Interviewer: The target is a RelE/ParE family toxin from a type II toxin-antitoxin system: MDGGRYSIEIEPEVRLWLENIPAHHYKQVERIADLLAEQPTTLDEPHSRHLGGKLRELRFRLGDAHQRITYWLAPGRRVVLLTVFRKTRMREQAEVDRAHAAQRWCEAEHEAAAGHDLYSRDLKENR

The starting binder is a nanobody: QVQLQESGGGLVQPGGSLRLSCAASGTSVRNAPLGWYRQAPGKERELVASIRPRDRTFYAESVEGRFTISRDNVKNTLYLQMNSLKPEDTAMYYCRDEVFQSWGQGTQVTVSS

Co-folded model of the target and the binder:
């Protein structure tokens, strides 16, 4: 159980979203995030897709909504959840662009700060 | 229910300025991830600017240095200050709450001689 699992860190956007969805949907997202944490480098379609550069997206359903959470695999065996959006029939380029910006900010903050200015999802944040 | 209402669009000459407003209800703009998008006729909607928690901003390359996104927590309103406007900035402009993925109805900006 030890060497393969990554820690999950959650950017404020995704945390705010998680705090505002129904409890049963939260449990579904938690299960999917756990799957990603256990299989971070090998998770692939239909659950994950590369979006270019260091950016990936986690794909799942919540009821009738096709949900996406963008993420990247950060140094130190960390999965960082960056943005969240619902897939619609419209083109998603704006969401991809926004997620790339979020990833660049996230990476730059680690270079500028002493390491831990991003949130990690844990029991305290989920109370 | 999140509701967003844009205003401040209009007709302006090249080089002019406009400030768009997006009044929010049913949610707070404080620390919310919010964005401005635009769609010109026959084109796909594109991100113009976004503001995220801790006031992290992003601007599309085409507007960098000319547009500024901001929010007023007292008025619960998101703004887009648009300076040095060009004809290619002509579009319907929309604000959006990224968490709830709610859109406003849009406000038209037309930059023409």
């Amino acid at each position: 159980m030890d060497g393969g699992r990554y820690s999950i860190e959650i950017e404020p956007e995704v945390r705010l979203w998680l705090e505002n969805i129904p409890a049963h949907h939260y449990k579904q997202v938690e299960r999917i995030a756990d799957l990603l944490a256990e299989q971070p480098t090998t998770l692939d379609e239909p659950h994950s897709r590369h979006l270019g550069g260091k950016l990936r997206e986690l794909r799942f359903r919540l009821g009738d909504a096709h949900q996406r959470i963008t993420y990247w695999l950060a140094p130190g065996r960390r999965v960082v959840l960056l943005t969240v959006f619902r897939k619609t029939r419209m083109r998603e380029q704006a969401e991809v662009d926004r997620a790339h910006a979020a990833q660049r900010w996230c990476e730059a903050e680690h270079e500028a700060a002493a390491g831990h200015d991003l949130y990690s999802r844990d029991l305290k944040e989920n109370r | 229910q999140v509701q967003l209402q844009e205003s401040g669009g209009g007709l302006v000459q090249p080089g002019g300025s406009l400030r768009l407003s997006c009044a929010a209800s049913g949610t707070s703009v404080r620390n919310a991830p919010l964005g401005w998008y635009r769609q010109a006729p026959g084109k796909e909607r594109e991100l113009v600017a976004s503001i995220r928690p801790r006031d992290r901003t992003f601007y599309a390359e085409s507007v960098e240095g000319r547009f500024t996104i901001s929010r007023d927590n007292v008025k619960n309103t998101l703004y887009l200050q648009m300076n040095s406007l060009k004809p290619e900035d002509t579009a319907m402009y929309y604000c959006r709450d990224e968490v709830f993925q709610s859109w406003g109805q849009g406000t038209q900006v037309t930059v023409s001689s």

Where do they meet?

Designer: Mainly on two helical stretches of the target, Pro12 to Asn20 and Ala94 to Glu109, and the strand at Phe85 and Arg86. Numbering is sequential along each chain, without an antibody scheme. All structures and binding outcomes here are model predictions, so experiments might disagree. Each trial changes the reference, meaning the best design so far.

Interviewer: How does the binder's Glu98 to Arg, in CDR3, stack up against the reference?

Designer: Far behind in predicted binding. Glu98 forms a salt bridge with the target's Arg98, and the variant has no reliable pose. Putting two positive charges together is a plausible cause.

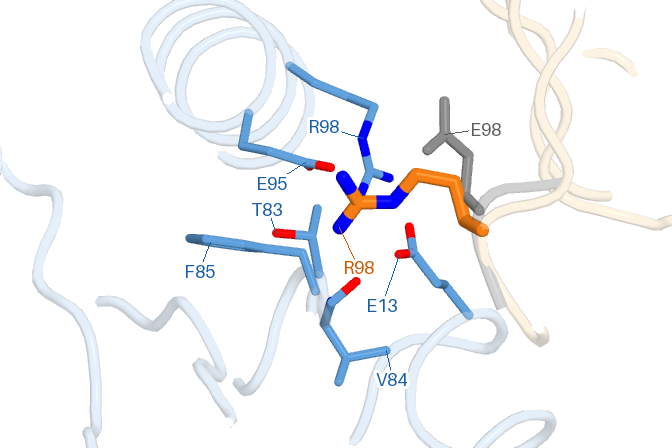
Binder Glu98 to Arg, laid onto the earlier pose, with the old side chain gray, the new one orange, and target residues including Glu95 and Arg98 blue. Here and below, any dashes link polar atoms that lie close in one sampled model; some don't hold up in repeat predictions, and the text doesn't count them.

Interviewer: Should Val99 to Asn, next door, count as a gain in binding?

Designer: No, a large loss is predicted. Valine lies against the target's Leu16 and Trp17, a greasy patch that probably suits a polar amide poorly. The variant's placement is uncertain.

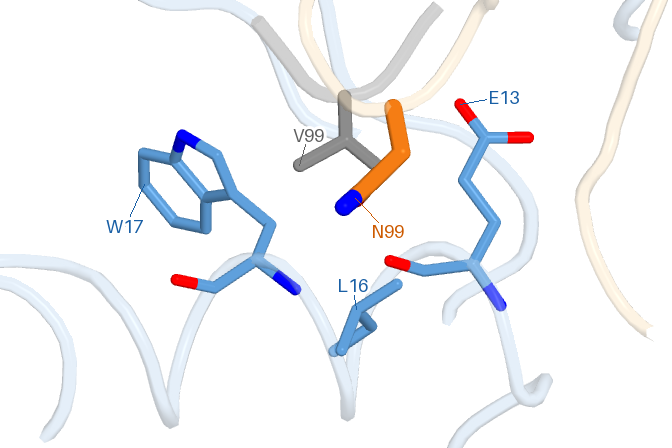
Binder Val99 to Asn, with target Glu13, Leu16 and Trp17.

Interviewer: Say what Phe100 to Gln, also in CDR3, does to the interaction.

Designer: It is predicted to loosen it. The ring rests on the target's Asn20. Glutamine could in principle hydrogen-bond there, but no dependable pose emerges.

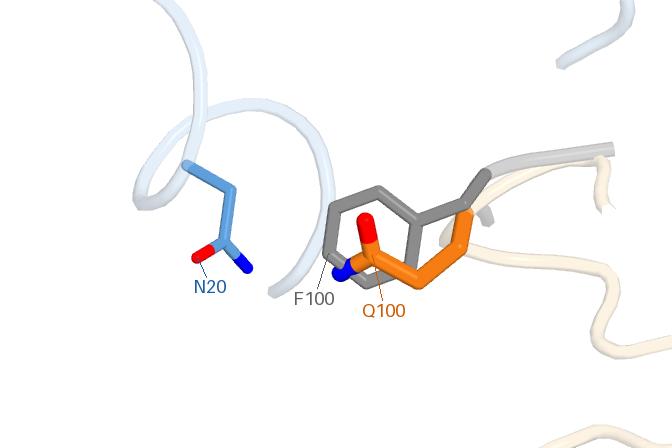
Binder Phe100 to Gln, with target Asn20.

Interviewer: What is the expected outcome of Pro33 to Val, in CDR1?

Designer: Likely comparable to the reference. Both small nonpolar side chains touch the target's Glu13. Proline stays.

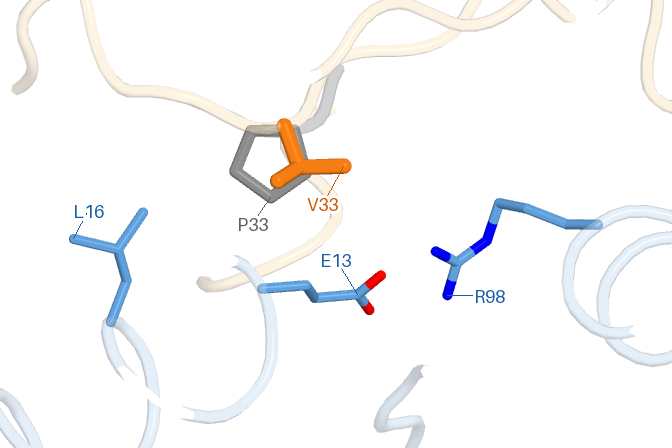
Binder Pro33 to Val, with target Glu13, Leu16 and Arg98.

Interviewer: How does Arg52 to Lys, in CDR2, compare?

Designer: It falls behind in the prediction. Arginine pairs with the target's Glu11 and contacts Ala102. Lysine keeps the charge yet gives no trustworthy pose, suggesting that charge alone is insufficient.

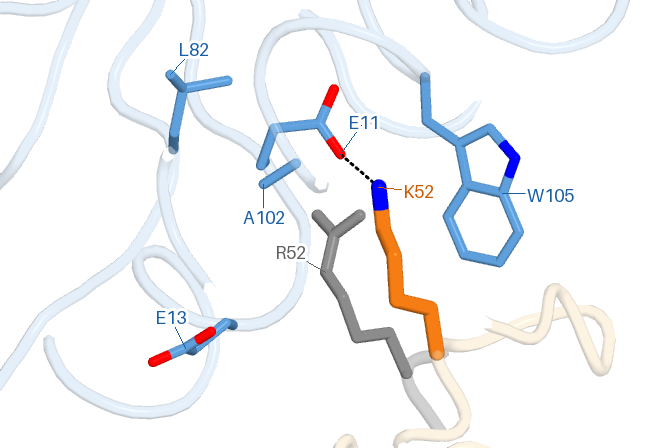
Binder Arg52 to Lys, with target Glu11, Glu13 and Ala102.

Interviewer: Does Phe58 to Tyr, in the same loop, gain binding?

Designer: Yes, a large predicted gain, and it becomes the reference. Either ring sits against the target's Ala101. Elsewhere, the binder's Arg52 gains a hydrogen bond to the backbone of target Leu82, and its Glu98 is no longer close to the like-charged target Glu95. Those adjustments may help, but the added hydroxyl has no evident partner.

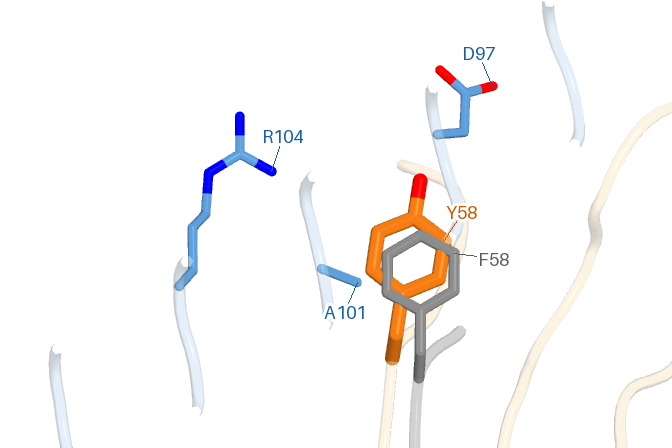
Binder Phe58 to Tyr, with target Asp97, Ala101 and Arg104.

Interviewer: What does Arg52 to Tyr do to the interaction?

Designer: It loosens it in the model. In this reference, arginine has salt bridges to the target's Glu11 and Glu13 plus the Leu82 bond, though it lies near the target's positive Arg98. Tyrosine instead hydrogen-bonds to that residue's backbone and touches Ala102 and Trp105, apparently too little compensation.

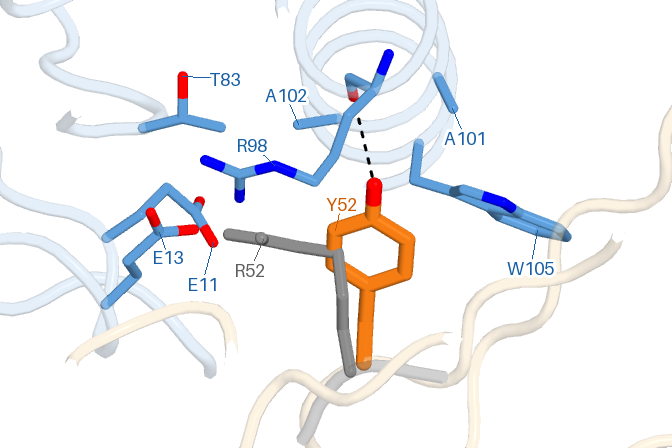
Binder Arg52 to Tyr, with target Glu11, Glu13, Arg98, Ala102 and Trp105.

Interviewer: What should we expect from Phe100 to Val?

Designer: Binding is likely much impaired, and the pose is unresolved. Neither valine nor glutamine replaces the ring against target Asn20, so its broad, flat surface may matter more than simple greasiness.

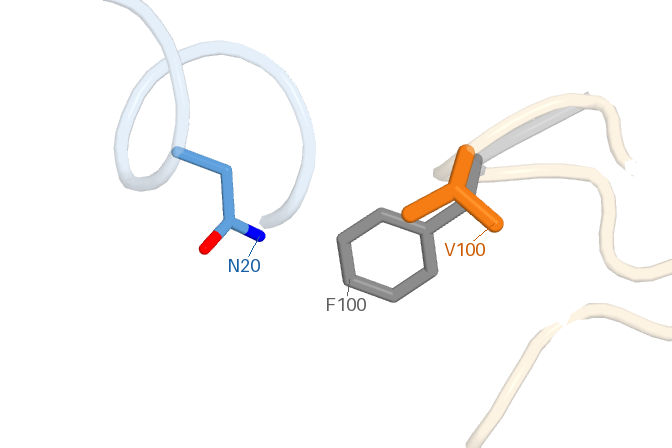
Binder Phe100 to Val, with target Asn20.

Interviewer: Where does the binder's Glu98 to Tyr stand against the reference?

Designer: Ahead in predicted binding, so it is carried forward. The salt bridge goes, but the ring lies against both Glu13 and Arg98 of the target, spanning the two helical stretches. The binder also gains hydrogen bonds from Tyr37 to target Glu95 and Gln101 to target Gln67, while Val99 reaches target Asn20. Its Arg52 loses the links to Glu13 and Leu82, and its Leu47 leaves target Asp97.

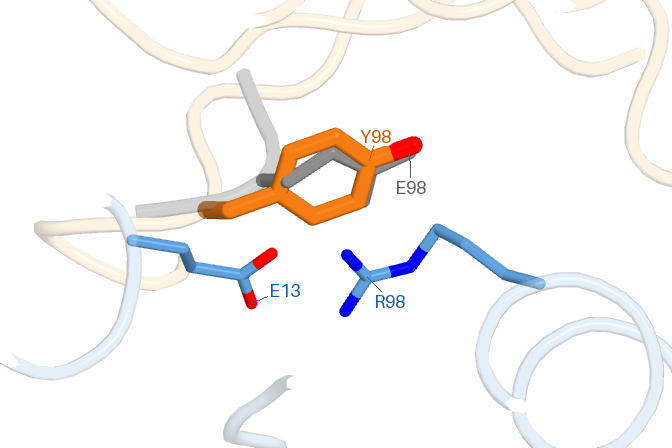
Binder Glu98 to Tyr, with target Glu13 and Arg98.

Interviewer: Is Val99 to Met a gain-of-binding substitution?

Designer: No, it is predicted to lose heavily. Valine now nestles against the target's Leu16 and Asn20. Methionine is also nonpolar but longer, and may not fit, although the model cannot place this variant with confidence.

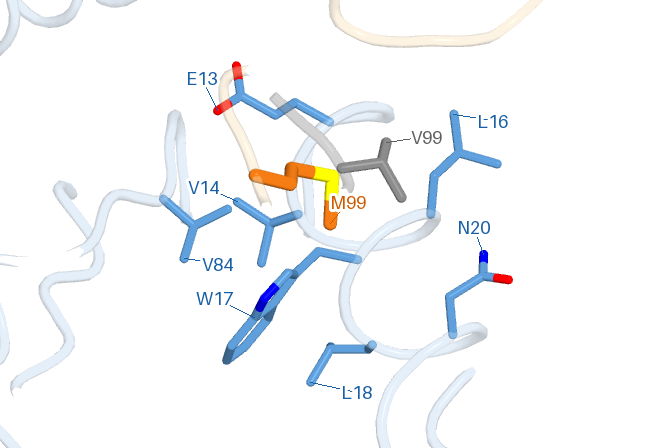
Binder Val99 to Met, laid onto the earlier pose, with target Leu16, Trp17 and Asn20.

Interviewer: Say what Asn31 to Ile, in CDR1, does.

Designer: The modelled interaction loosens. Either residue only grazes the target's Leu16. The binder even adds contacts, Leu47 with target Ala94 and a Thr57 backbone hydrogen bond with target Trp105, so the contacts don't explain the decline.

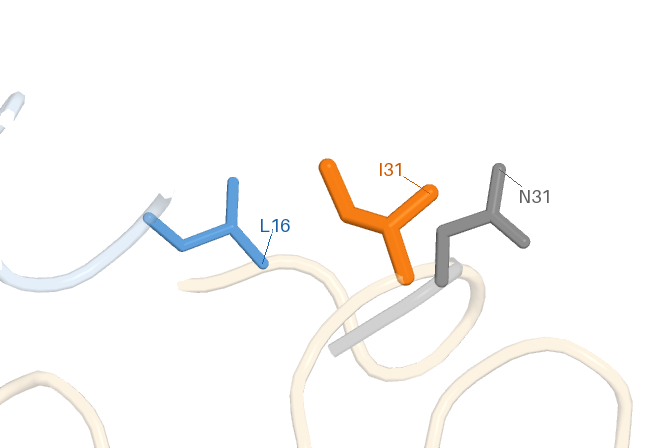
Binder Asn31 to Ile, with target Leu16.

Interviewer: What is the outlook for the binder's Tyr98 to Asn?

Designer: Likely far weaker than the reference. Asparagine still touches the target's Arg98 but loses Glu13, probably being too short to span them. Binder Tyr37 also loses its bond to Glu95, and Val99 its contact with Asn20.

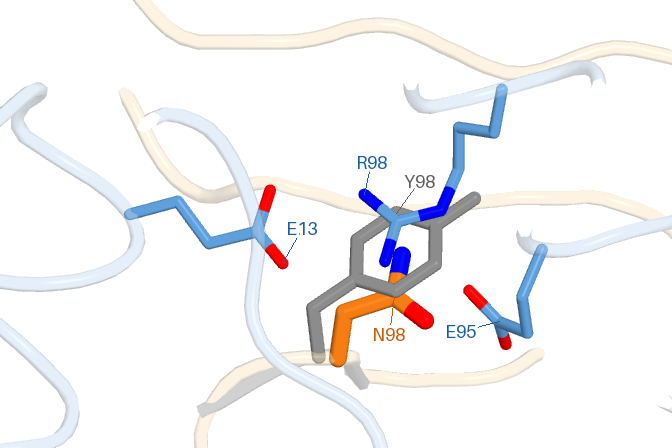
Binder Tyr98 to Asn, with target Glu13, Glu95 and Arg98.

Interviewer: How does the longer amide compare, Tyr98 to Gln?

Designer: It is predicted to trail far behind. It too keeps the target's Arg98 and misses Glu13, and binder Gln101 loses its bond to Gln67. New contacts with the target's Ala102 and Trp17 apparently cannot make up for that.

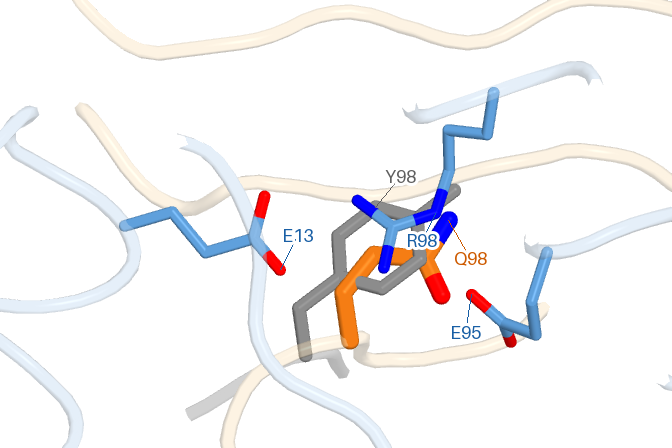
Binder Tyr98 to Gln, with target Glu13, Glu95 and Arg98.

Interviewer: Would Tyr98 to His count as a gain?

Designer: No, the expected loss is large. Histidine touches the target's Arg98 and adds a hydrogen bond to it, but the smaller ring misses Glu13, and binder Val99 leaves Asn20. Covering both partners seems worth more than that bond.

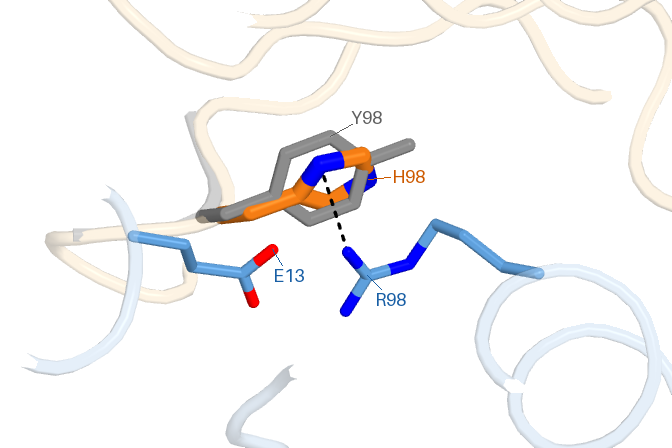
Binder Tyr98 to His, with target Glu13 and Arg98.

Interviewer: What does Arg52 to Tyr do on the current reference?

Designer: It tightens the predicted interaction and is kept. With Tyr98 in the binder, Arg52 has no salt bridges left and merely leans on the target's Trp105. Tyrosine trades that for a hydrogen bond to the target's Arg98. The same substitution presumably cost more earlier because arginine then had partners to lose.

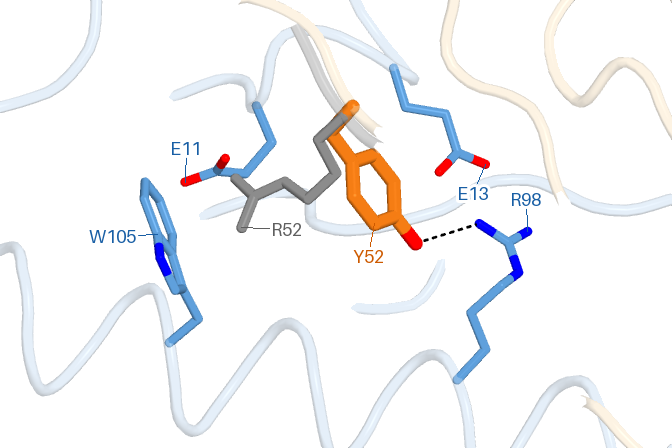
Binder Arg52 to Tyr, with target Glu11, Glu13, Arg98 and Trp105.

Interviewer: What is the expected result of the binder's Tyr98 to Val?

Designer: Likely much impaired. Valine keeps the target's Glu13 but loses its Arg98, the reverse of the polar replacements. Binder Tyr52 settles against the target's Arg98 and Trp105, while Pro33 loses target Leu16. Again, reaching only one side appears inadequate.

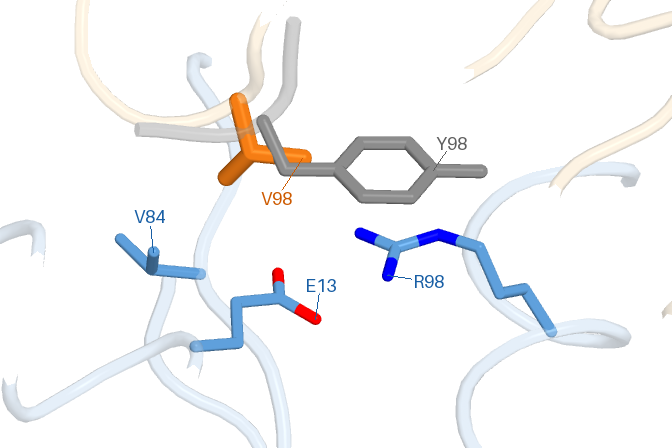
Binder Tyr98 to Val, with target Glu13, Val84 and Arg98.

Interviewer: How does Val99 to Tyr measure up?

Designer: Behind the reference in predicted binding. Tyrosine keeps the target's Leu16 and swaps Asn20 for Pro12 and Glu13, and the pose shifts. Despite new contacts for binder Leu47 and Tyr52, Pro33 loses the target's Glu13 and Leu16, and Tyr37 its bond to Glu95. The bulky ring probably displaces the binder.

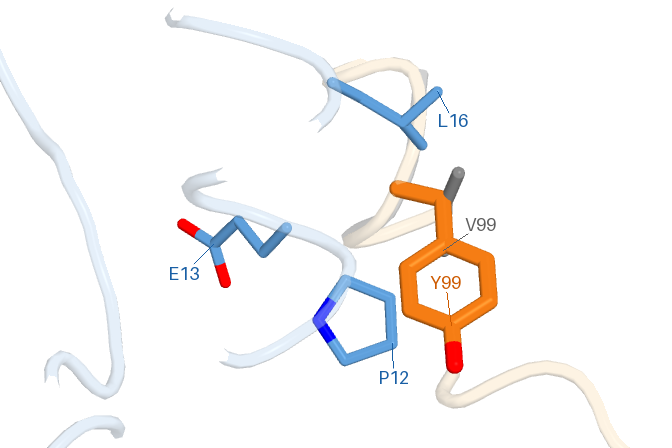
Binder Val99 to Tyr, with the old binder laid onto the new pose beside target Pro12, Glu13 and Leu16.

Interviewer: Which design comes out best overall?

Designer: The one combining Phe58 to Tyr, Glu98 to Tyr and Arg52 to Tyr. Its predicted binding is far better than the start's, and its interface is confidently modelled. Its sequence is: QVQLQESGGGLVQPGGSLRLSCAASGTSVRNAPLGWYRQAPGKERELVASIYPRDRTYYAESVEGRFTISRDNVKNTLYLQMNSLKPEDTAMYYCRDYVFQSWGQGTQVTVSS

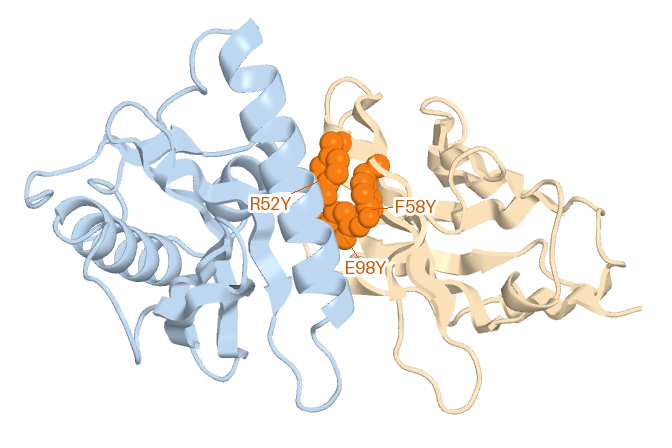
The whole final complex, with the target pale blue, the binder pale orange and the substituted side chains as orange spheres.

Interviewer: So what does this target want from a binder?

Designer: The predictions favor tyrosine at binder position 98, bridging the target's Glu13 and Arg98, compact nonpolar valine at 99 against Leu16 and Asn20, and phenylalanine at 100 over Asn20. In CDR2 they favor tyrosine at 58 against target Ala101, and at 52 once Tyr98 is present and arginine's salt bridges are gone. Position 33 accepts proline or valine.

Around that core, the binder's Glu44 and Arg96 form salt bridges with the target's Arg91 and Glu95, and its Tyr37 and Gln101 supply hydrogen bonds, though no trial varies them.

The predictions disfavor arginine or smaller replacements for tyrosine at binder position 98, polar or larger residues at 99, losing the ring at 100, lysine at 52 and isoleucine at 31.